The starting design is an 84-residue helical minibinder, modelled with its second helix lying across a largely hydrophobic patch of the target and its first and fourth helices touching the edges. The target is a bacterial protein, a putative toxin-antitoxin system antitoxin component of the TIGR02293 family.

Target sequence: MTTLESAVLDATRAEEQILSGIEWAEAEHLAGWLDISILRLAELLQIPPATMTRRKAQGRFTVNESERIVRLARLWFLACQATGSTPGARSWLKRPQYGLNGRVPLEVARLEVGARSVENLLQRIHYGILA

Starting design: SKIRERALKELKEGGKEDAFLVMAIIYYGKQPSPSIEGIEDKLELLKDVRDFIKSNDVKQKETLLKQVERAIKIVEKRLEEAKQ

Predicted starting complex, target first:
Amino acid sequence: MTTLESAVLDATRAEEQILSGIEWAEAEHLAGWLDISILRLAELLQIPPATMTRRKAQGRFTVNESERIVRLARLWFLACQATGSTPGARSWLKRPQYGLNGRVPLEVARLEVGARSVENLLQRIHYGILA
Amino acid sequence: SKIRERALKELKEGGKEDAFLVMAIIYYGKQPSPSIEGIEDKLELLKDVRDFIKSNDVKQKETLLKQVERAIKIVEKRLEEAKQ
């Protein structure tokens, strides 16, 4: 179980990891799961390229950057849970969605309010199936 | 509408084996609309989804049928209230 996976499953672990700073390797895991480049991930996290280069050299992200990483990781795992597969999660997060008025989940999730909307949509669809 | 046509196309192509897709379309149909025409379009969509579920061997058929029937009742009430 990766550090990000652990943080998504346990709020106490999330707080600890965010306050300590998420390690660079965890961003690589997240980019790999989403099947995107580190540069594209930096864009989604709103981290300038020069800053991202510095984070790689330093090995850790700031608290605010780490919070955004954990937020995006949470959406990844919720999409996997709801769609039931890695390809399904990747496709859903990258394509326009009816429940977001045609907007793309990863783009909407660049902002905290957007990430909450994506999470709510995933949970509504998932729990509708479980009911 | 163009959205309804697209949703029905996706449903026909992948809905039998993808309960998430079916539920995503049902949830969209449940969302409010600012006009009577929009409410009617979503109701038509939901009825088409119900027909698809009844006519095919859909994964999680019983659950999805309950969900779409409940959604139809919600939207019918919304339409009735909008027409007062």

Every structure here is predicted, and every outcome is computed from those models rather than measured.

On the binder's second helix, Phe20 nestles among target Ala82, Thr83, Trp92, Leu122, Ile125 and Ile129, while binder Met23, Ala24 and Tyr27 follow the target helix running from Leu121 to Ile129. At one edge, binder Ile3, Ala7, Glu10 and Tyr28 surround Tyr98 on a target loop, and Glu10 also forms a salt bridge with target Arg95. At the other, binder Thr63 and Gln67 meet target Ile129 and Gly128. Each step mutates the working design, meaning the best binder so far.

The first step combines p.Phe20Leu, in the hydrophobic pocket, with p.Gln31Leu, at a loop residue that grazes target Gly99. The variant ranks far lower and cannot be placed reliably on the target. Leucine probably fills the pocket less fully than a phenyl ring, though the loop mutation may contribute.

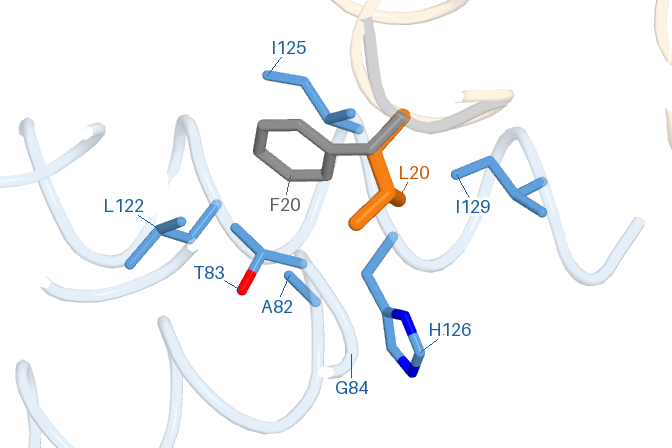
The p.Phe20Leu variant is overlaid on the earlier pose, with the old side chain gray, the new one orange and target residues, including Ala82, Leu122 and Ile125, blue. Dashes in these pictures mark polar contacts in a single prediction; the text goes by what most predictions agree on, which may be fewer bonds.

Step two pairs p.Phe20Trp in the same pocket with p.Ala24Leu, one turn along, where alanine touches target Ile125. The result is a large predicted loss. No dependable binding mode emerges, perhaps because two enlarged hydrophobic side chains crowd the helix away from the target.

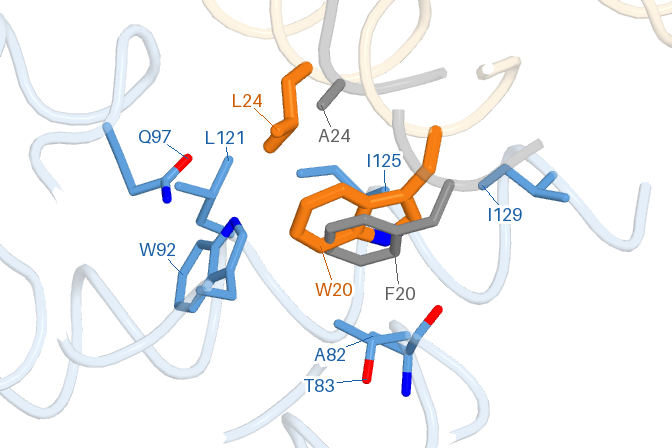
Mutations p.Phe20Trp and p.Ala24Leu appear with target Trp92, Leu121 and Ile125.

In step three, p.Tyr27Leu replaces a ring resting on target Leu121 and Arg124, and p.Gln67Glu replaces an amide hydrogen-bonded to the backbone of target Gly128. This design badly underperforms in silico, and its position is uncertain. Glutamate cannot donate a hydrogen bond as glutamine can, which offers one possible explanation.

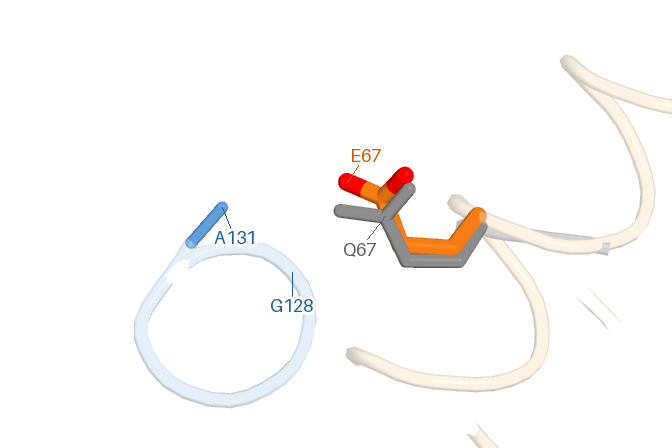
Superimposed on the earlier pose, p.Gln67Glu is shown beside target Gly128 and Ala131.

Step four alters both edges through p.Arg6Val, p.Tyr28Gln and p.Thr63Met. The arginine skims target Tyr98, the tyrosine leans against it, and the threonine contacts target Ile129. The variant is a much poorer predicted binder, with no trustworthy complex to inspect. Loss of aromatic packing and added bulk at position 63 are both plausible causes.

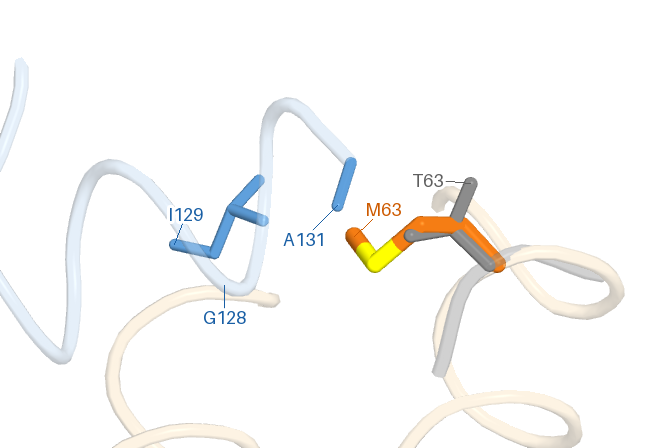
Target Gly128, Ile129 and Ala131 accompany p.Thr63Met, overlaid on the earlier pose.

Step five makes p.Arg6Ala and p.Gln31His, at the light contacts with target Tyr98 and Gly99, together with p.Phe20Leu in the pocket. The combination is expected to reduce affinity sharply, and its docking is unresolved. Leu20 has now fared poorly with different partners, which strengthens the suspicion that the ring matters without proving it.

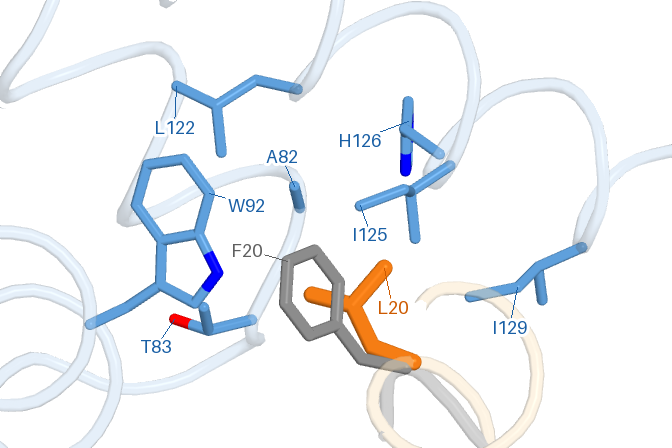
Here p.Phe20Leu is laid onto the earlier pose among target Thr83, Trp92, Leu122 and Ile125.

Step six changes the fourth helix with p.Thr63Leu and p.Gln67Arg, at the residues meeting target Ile129 and Gly128. It ranks far below the working design. The model offers no secure placement, but the larger side chains may fit poorly where threonine and glutamine approached the target closely.

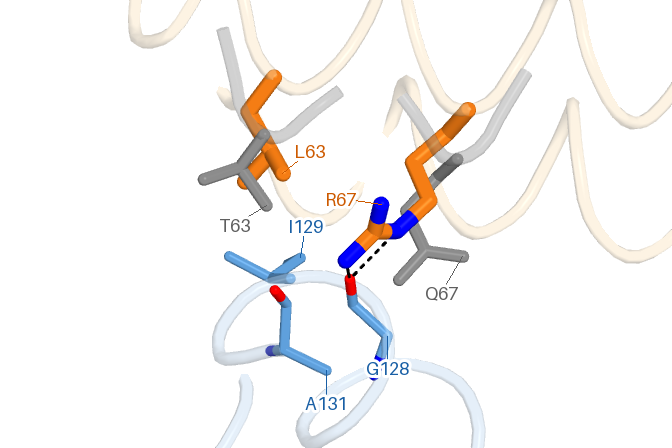
Mutations p.Gln67Arg and p.Thr63Leu are drawn with target Gly128, Ile129 and Ala131.

Step seven introduces p.Arg6Glu, at the glancing contact with target Tyr98, and p.Arg70Lys, where the arginine has no consistent target partner. The pair outperforms the working design in silico, and both mutations are carried forward. Glu6 still only brushes the tyrosine and Lys70 finds no regular partner, so the contacts do not explain the gain.

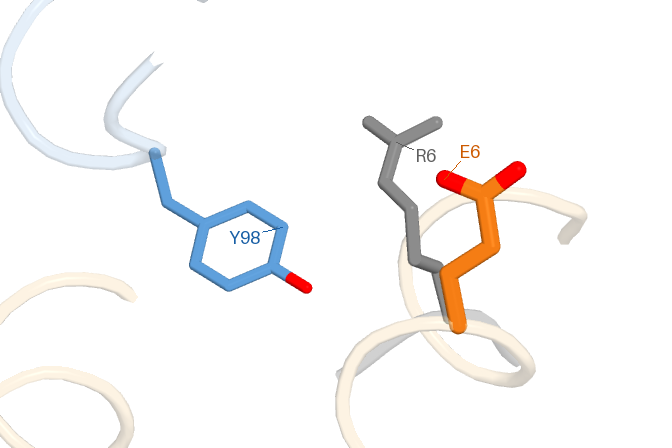
Mutation p.Arg6Glu is shown next to target Tyr98.

Step eight tries p.Glu6Ser near target Tyr98, p.Ala24Leu against target Ile125, and p.Gln67Met at the hydrogen bond to target Gly128. A large predicted loss follows, leaving no reliable contacts to read. Methionine cannot reproduce the amide's hydrogen bond, and leucine may be a poor match for the surroundings of position 24.

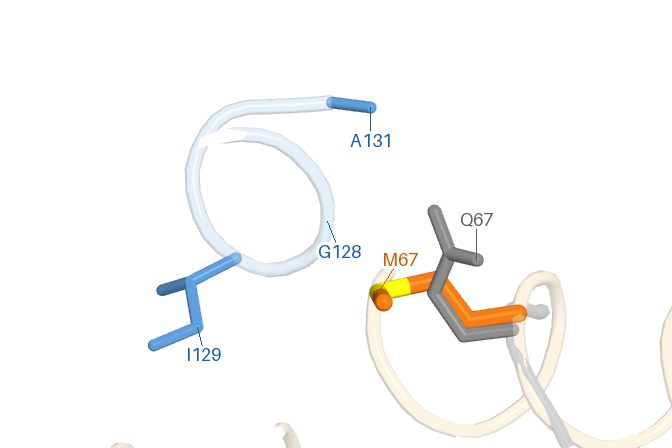
Overlaid on the earlier pose, p.Gln67Met appears with target Gly128, Ile129 and Ala131.

In step nine, p.Glu10Asp shortens a side chain hydrogen-bonded to target Tyr98, p.Phe20Tyr adds a hydroxyl to the pocket ring, and p.Ala24Ile enlarges a residue touching target Ile125. The design ranks much lower and has no well-defined position. Burying a hydroxyl without a partner is often costly, although any of the three mutations could be responsible.

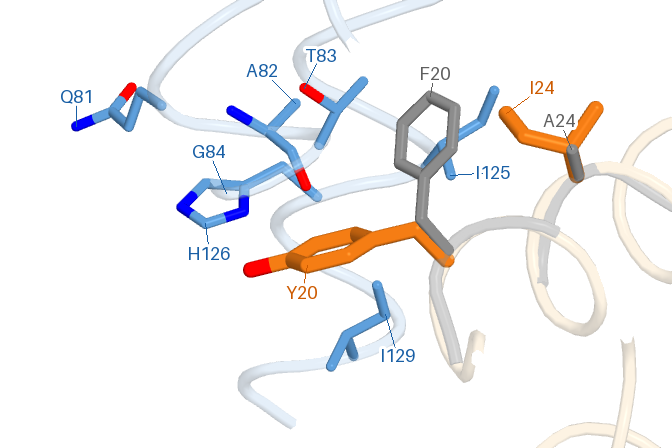
Mutations p.Phe20Tyr and p.Ala24Ile are seen with target Ala82, Thr83, Ile125 and Ile129.

Step ten couples p.Met23Tyr with p.Gln60Met. The methionine lies across target Ile125, Gly128 and Ile129, and the loop glutamine hydrogen-bonds to the backbone of that same Ile129. Predicted binding is far poorer, and the complex is uncertain. A rigid ring may follow this surface less well than flexible methionine, and the loop also gives up its amide.

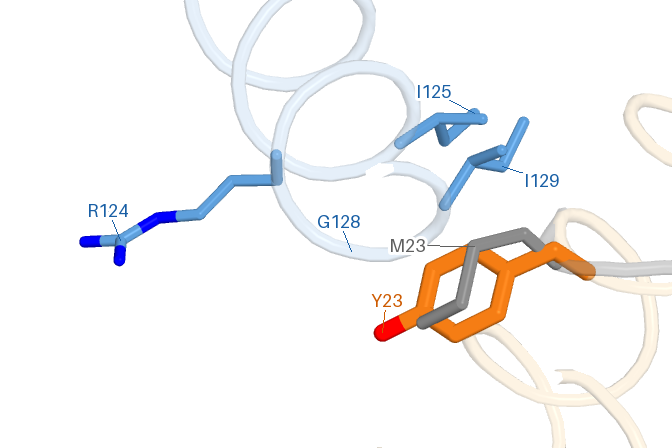
Mutation p.Met23Tyr is drawn alongside target Arg124, Ile125, Gly128 and Ile129.

Step eleven brings p.Glu6Ile, p.Ala19Val and p.Thr63Ala. The glutamate grazes target Tyr98, while the alanine lightly touches target Ile129 and the threonine rests against it. The variant underperforms by a wide margin in silico. Ile6 remains peripheral and Val19 gains packing against target Ile129, but Ala63 loses steady contact, and binder Gln67 loses both its hydrogen bond and its packing with target Gly128. The added hydrophobic contact apparently cannot make up for a loosened fourth helix.

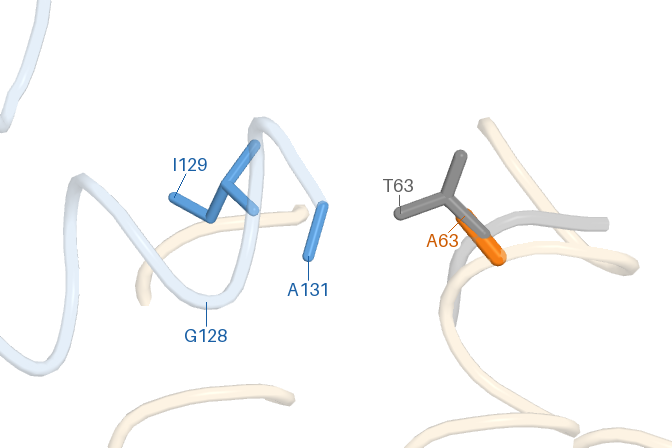
Mutation p.Thr63Ala appears near target Gly128, Ile129 and Ala131.

Step twelve consists of p.Gly14Gln, p.Ala24Glu and p.Gly29Ala. Neither glycine regularly meets the target, and the alanine touches target Ile125. Together the mutations are expected to enhance affinity, and all three join the working design. Glu24 hydrogen-bonds to target Trp92 and the backbone of target Tyr98 and Gly99, while lying against target Trp92, Gly99 and Ile125. Binder Glu6 gains a backbone hydrogen bond to target Tyr98, and binder Gln60 settles against target Ile129. Glutamate seems to reach polar groups that alanine, leucine and isoleucine cannot satisfy. Replacing two helical glycines may also steady the fold, so the credit cannot be assigned to one mutation.

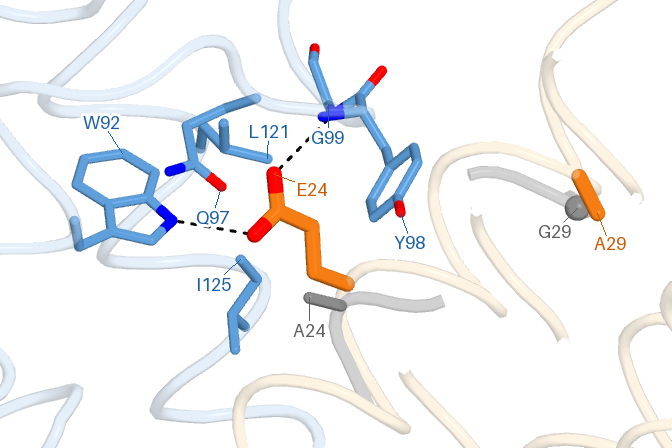
Mutations p.Ala24Glu and p.Gly29Ala are shown with target Trp92, Tyr98, Gly99 and Ile125.

Step thirteen applies p.Glu24Asp to that hydrogen-bond network and p.Met23Ile to the residue covering target Ile125, Gly128 and Ile129. The predicted loss is large, with no convincing bound arrangement. Aspartate is one methylene shorter and may fall short of its partners, while isoleucine branches near the backbone and lacks methionine's reach. Similar chemistry does not guarantee similar fit.

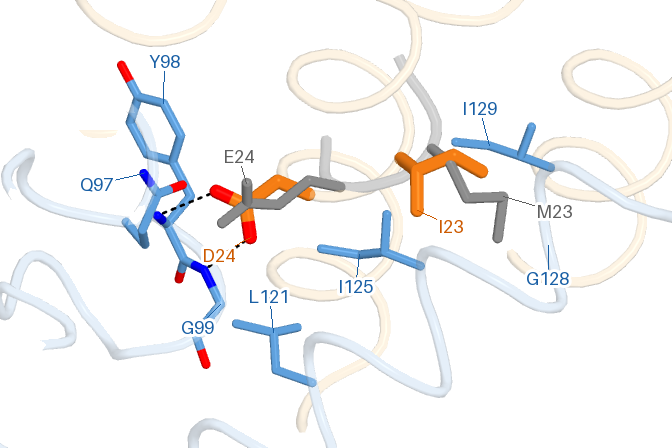
Mutations p.Glu24Asp and p.Met23Ile appear with target Tyr98, Gly99, Ile125 and Ile129.

Step fourteen makes p.Tyr27Asp, where the ring contacts target Leu121 and Arg124, and p.Gln60Lys, beside target Ile129. This design ranks higher and becomes the working design. Asp27 gives up the leucine contact but keeps touching the arginine and forms a salt bridge with it, while Lys60 retains the isoleucine contact. Elsewhere, the Glu6 backbone bond and Glu10 packing with target Tyr98 disappear, as does Glu24 packing with target Trp92. The new charge pair plausibly outweighs these losses, though Lys60 may also help.

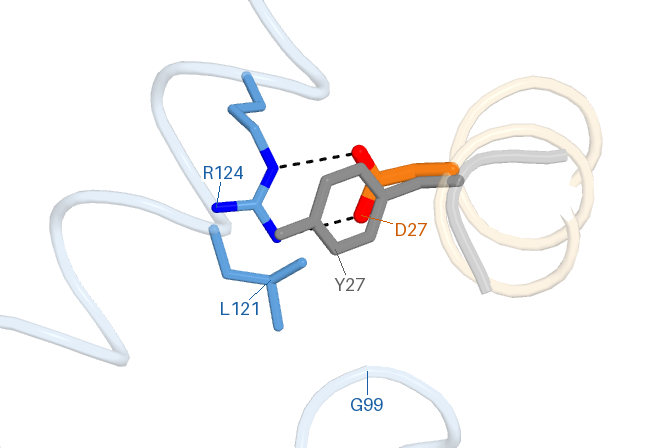
Mutation p.Tyr27Asp is drawn with target Gly99, Leu121 and Arg124.

Step fifteen combines p.Glu24Ser, p.Tyr28Gln and p.Lys60Val. The glutamate hydrogen-bonds to target Trp92 and touches target Ile125, the tyrosine meets target Tyr98, and the lysine meets target Ile129. The outcome is a far poorer predicted binder. All three replacements keep the packing partners, and Gln28 adds target Gly99, but Ser24 makes no bond to the tryptophan. That missing bond is a likely cause, possibly along with the lost ring at position 28.

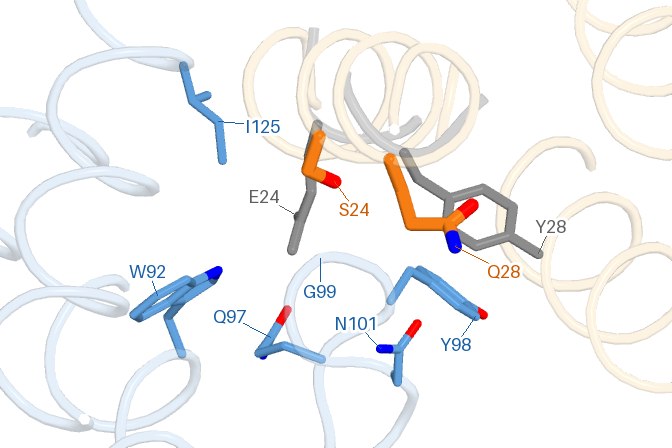
Mutations p.Glu24Ser and p.Tyr28Gln are seen beside target Trp92, Tyr98, Gly99 and Ile125.

Step sixteen introduces p.Phe20Val, in the pocket of target Ala82, Thr83, Trp92, Leu122 and Ile125, and p.Met23Val, over target Ile125, Gly128 and Ile129. It is expected to reduce affinity greatly. Val20 reaches only target Ile129, Val23 loses target Ile125, and binder Thr63 slips off target Ile129. Binder Glu10 and Ile25 gain packing with target Tyr98, but this probably cannot compensate for the vacated pocket.

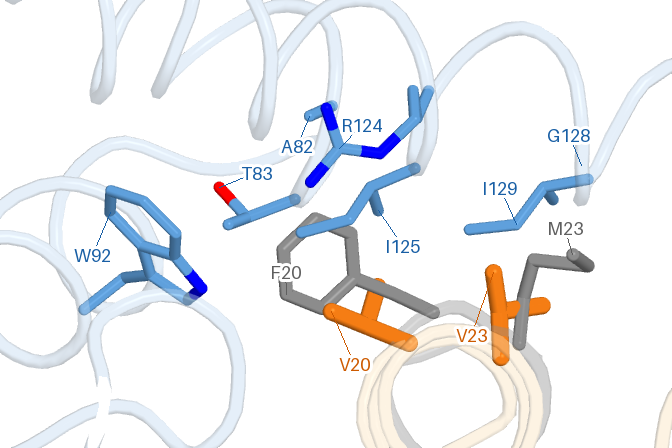
Mutations p.Phe20Val and p.Met23Val are shown with target Ala82, Trp92, Ile125 and Ile129.

The best design overall comes from step fourteen and carries p.Arg6Glu, p.Gly14Gln, p.Ala24Glu, p.Tyr27Asp, p.Gly29Ala, p.Gln60Lys and p.Arg70Lys. It ranks far above the starting design, and its interface is predicted with confidence.

Final design: SKIREEALKELKEQGKEDAFLVMEIIDYAKQPSPSIEGIEDKLELLKDVRDFIKSNDVKKKETLLKQVEKAIKIVEKRLEEAKQ

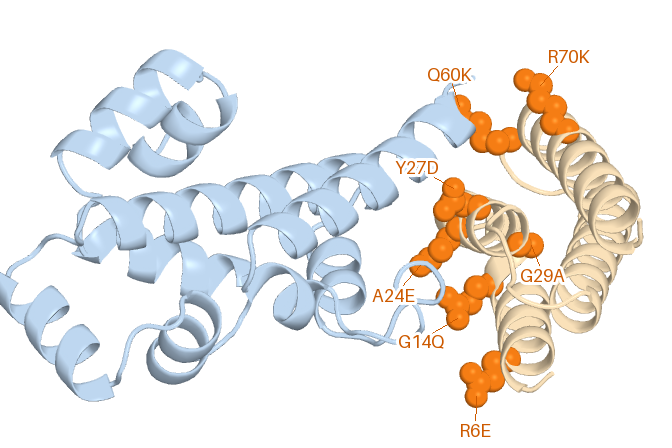
The whole final complex shows the target in pale blue and the binder in pale orange, with side chains that differ from the start as orange spheres.

For this target, the predictions favor a hydrophobic center bordered by well-placed polar groups, although no mutation was tested alone. At the center, they favor binder Phe20 in the pocket by target Trp92 and flexible Met23 over target Ile125 and Ile129. Beside these, they favor a glutamate at binder position 24, long enough to hydrogen-bond to target Trp92, and an aspartate at 27 to pair with target Arg124. At the edges, they favor keeping binder Glu10 and aromatic Tyr28 against target Tyr98, compact Thr63 against target Ile129, and the Gln67 amide at the target Gly128 backbone. They argue against resizing the side chains at 20, 23 or 63, putting a short polar or bulky hydrophobic residue at 24, and trading the edge hydrogen bonds for extra hydrophobic surface.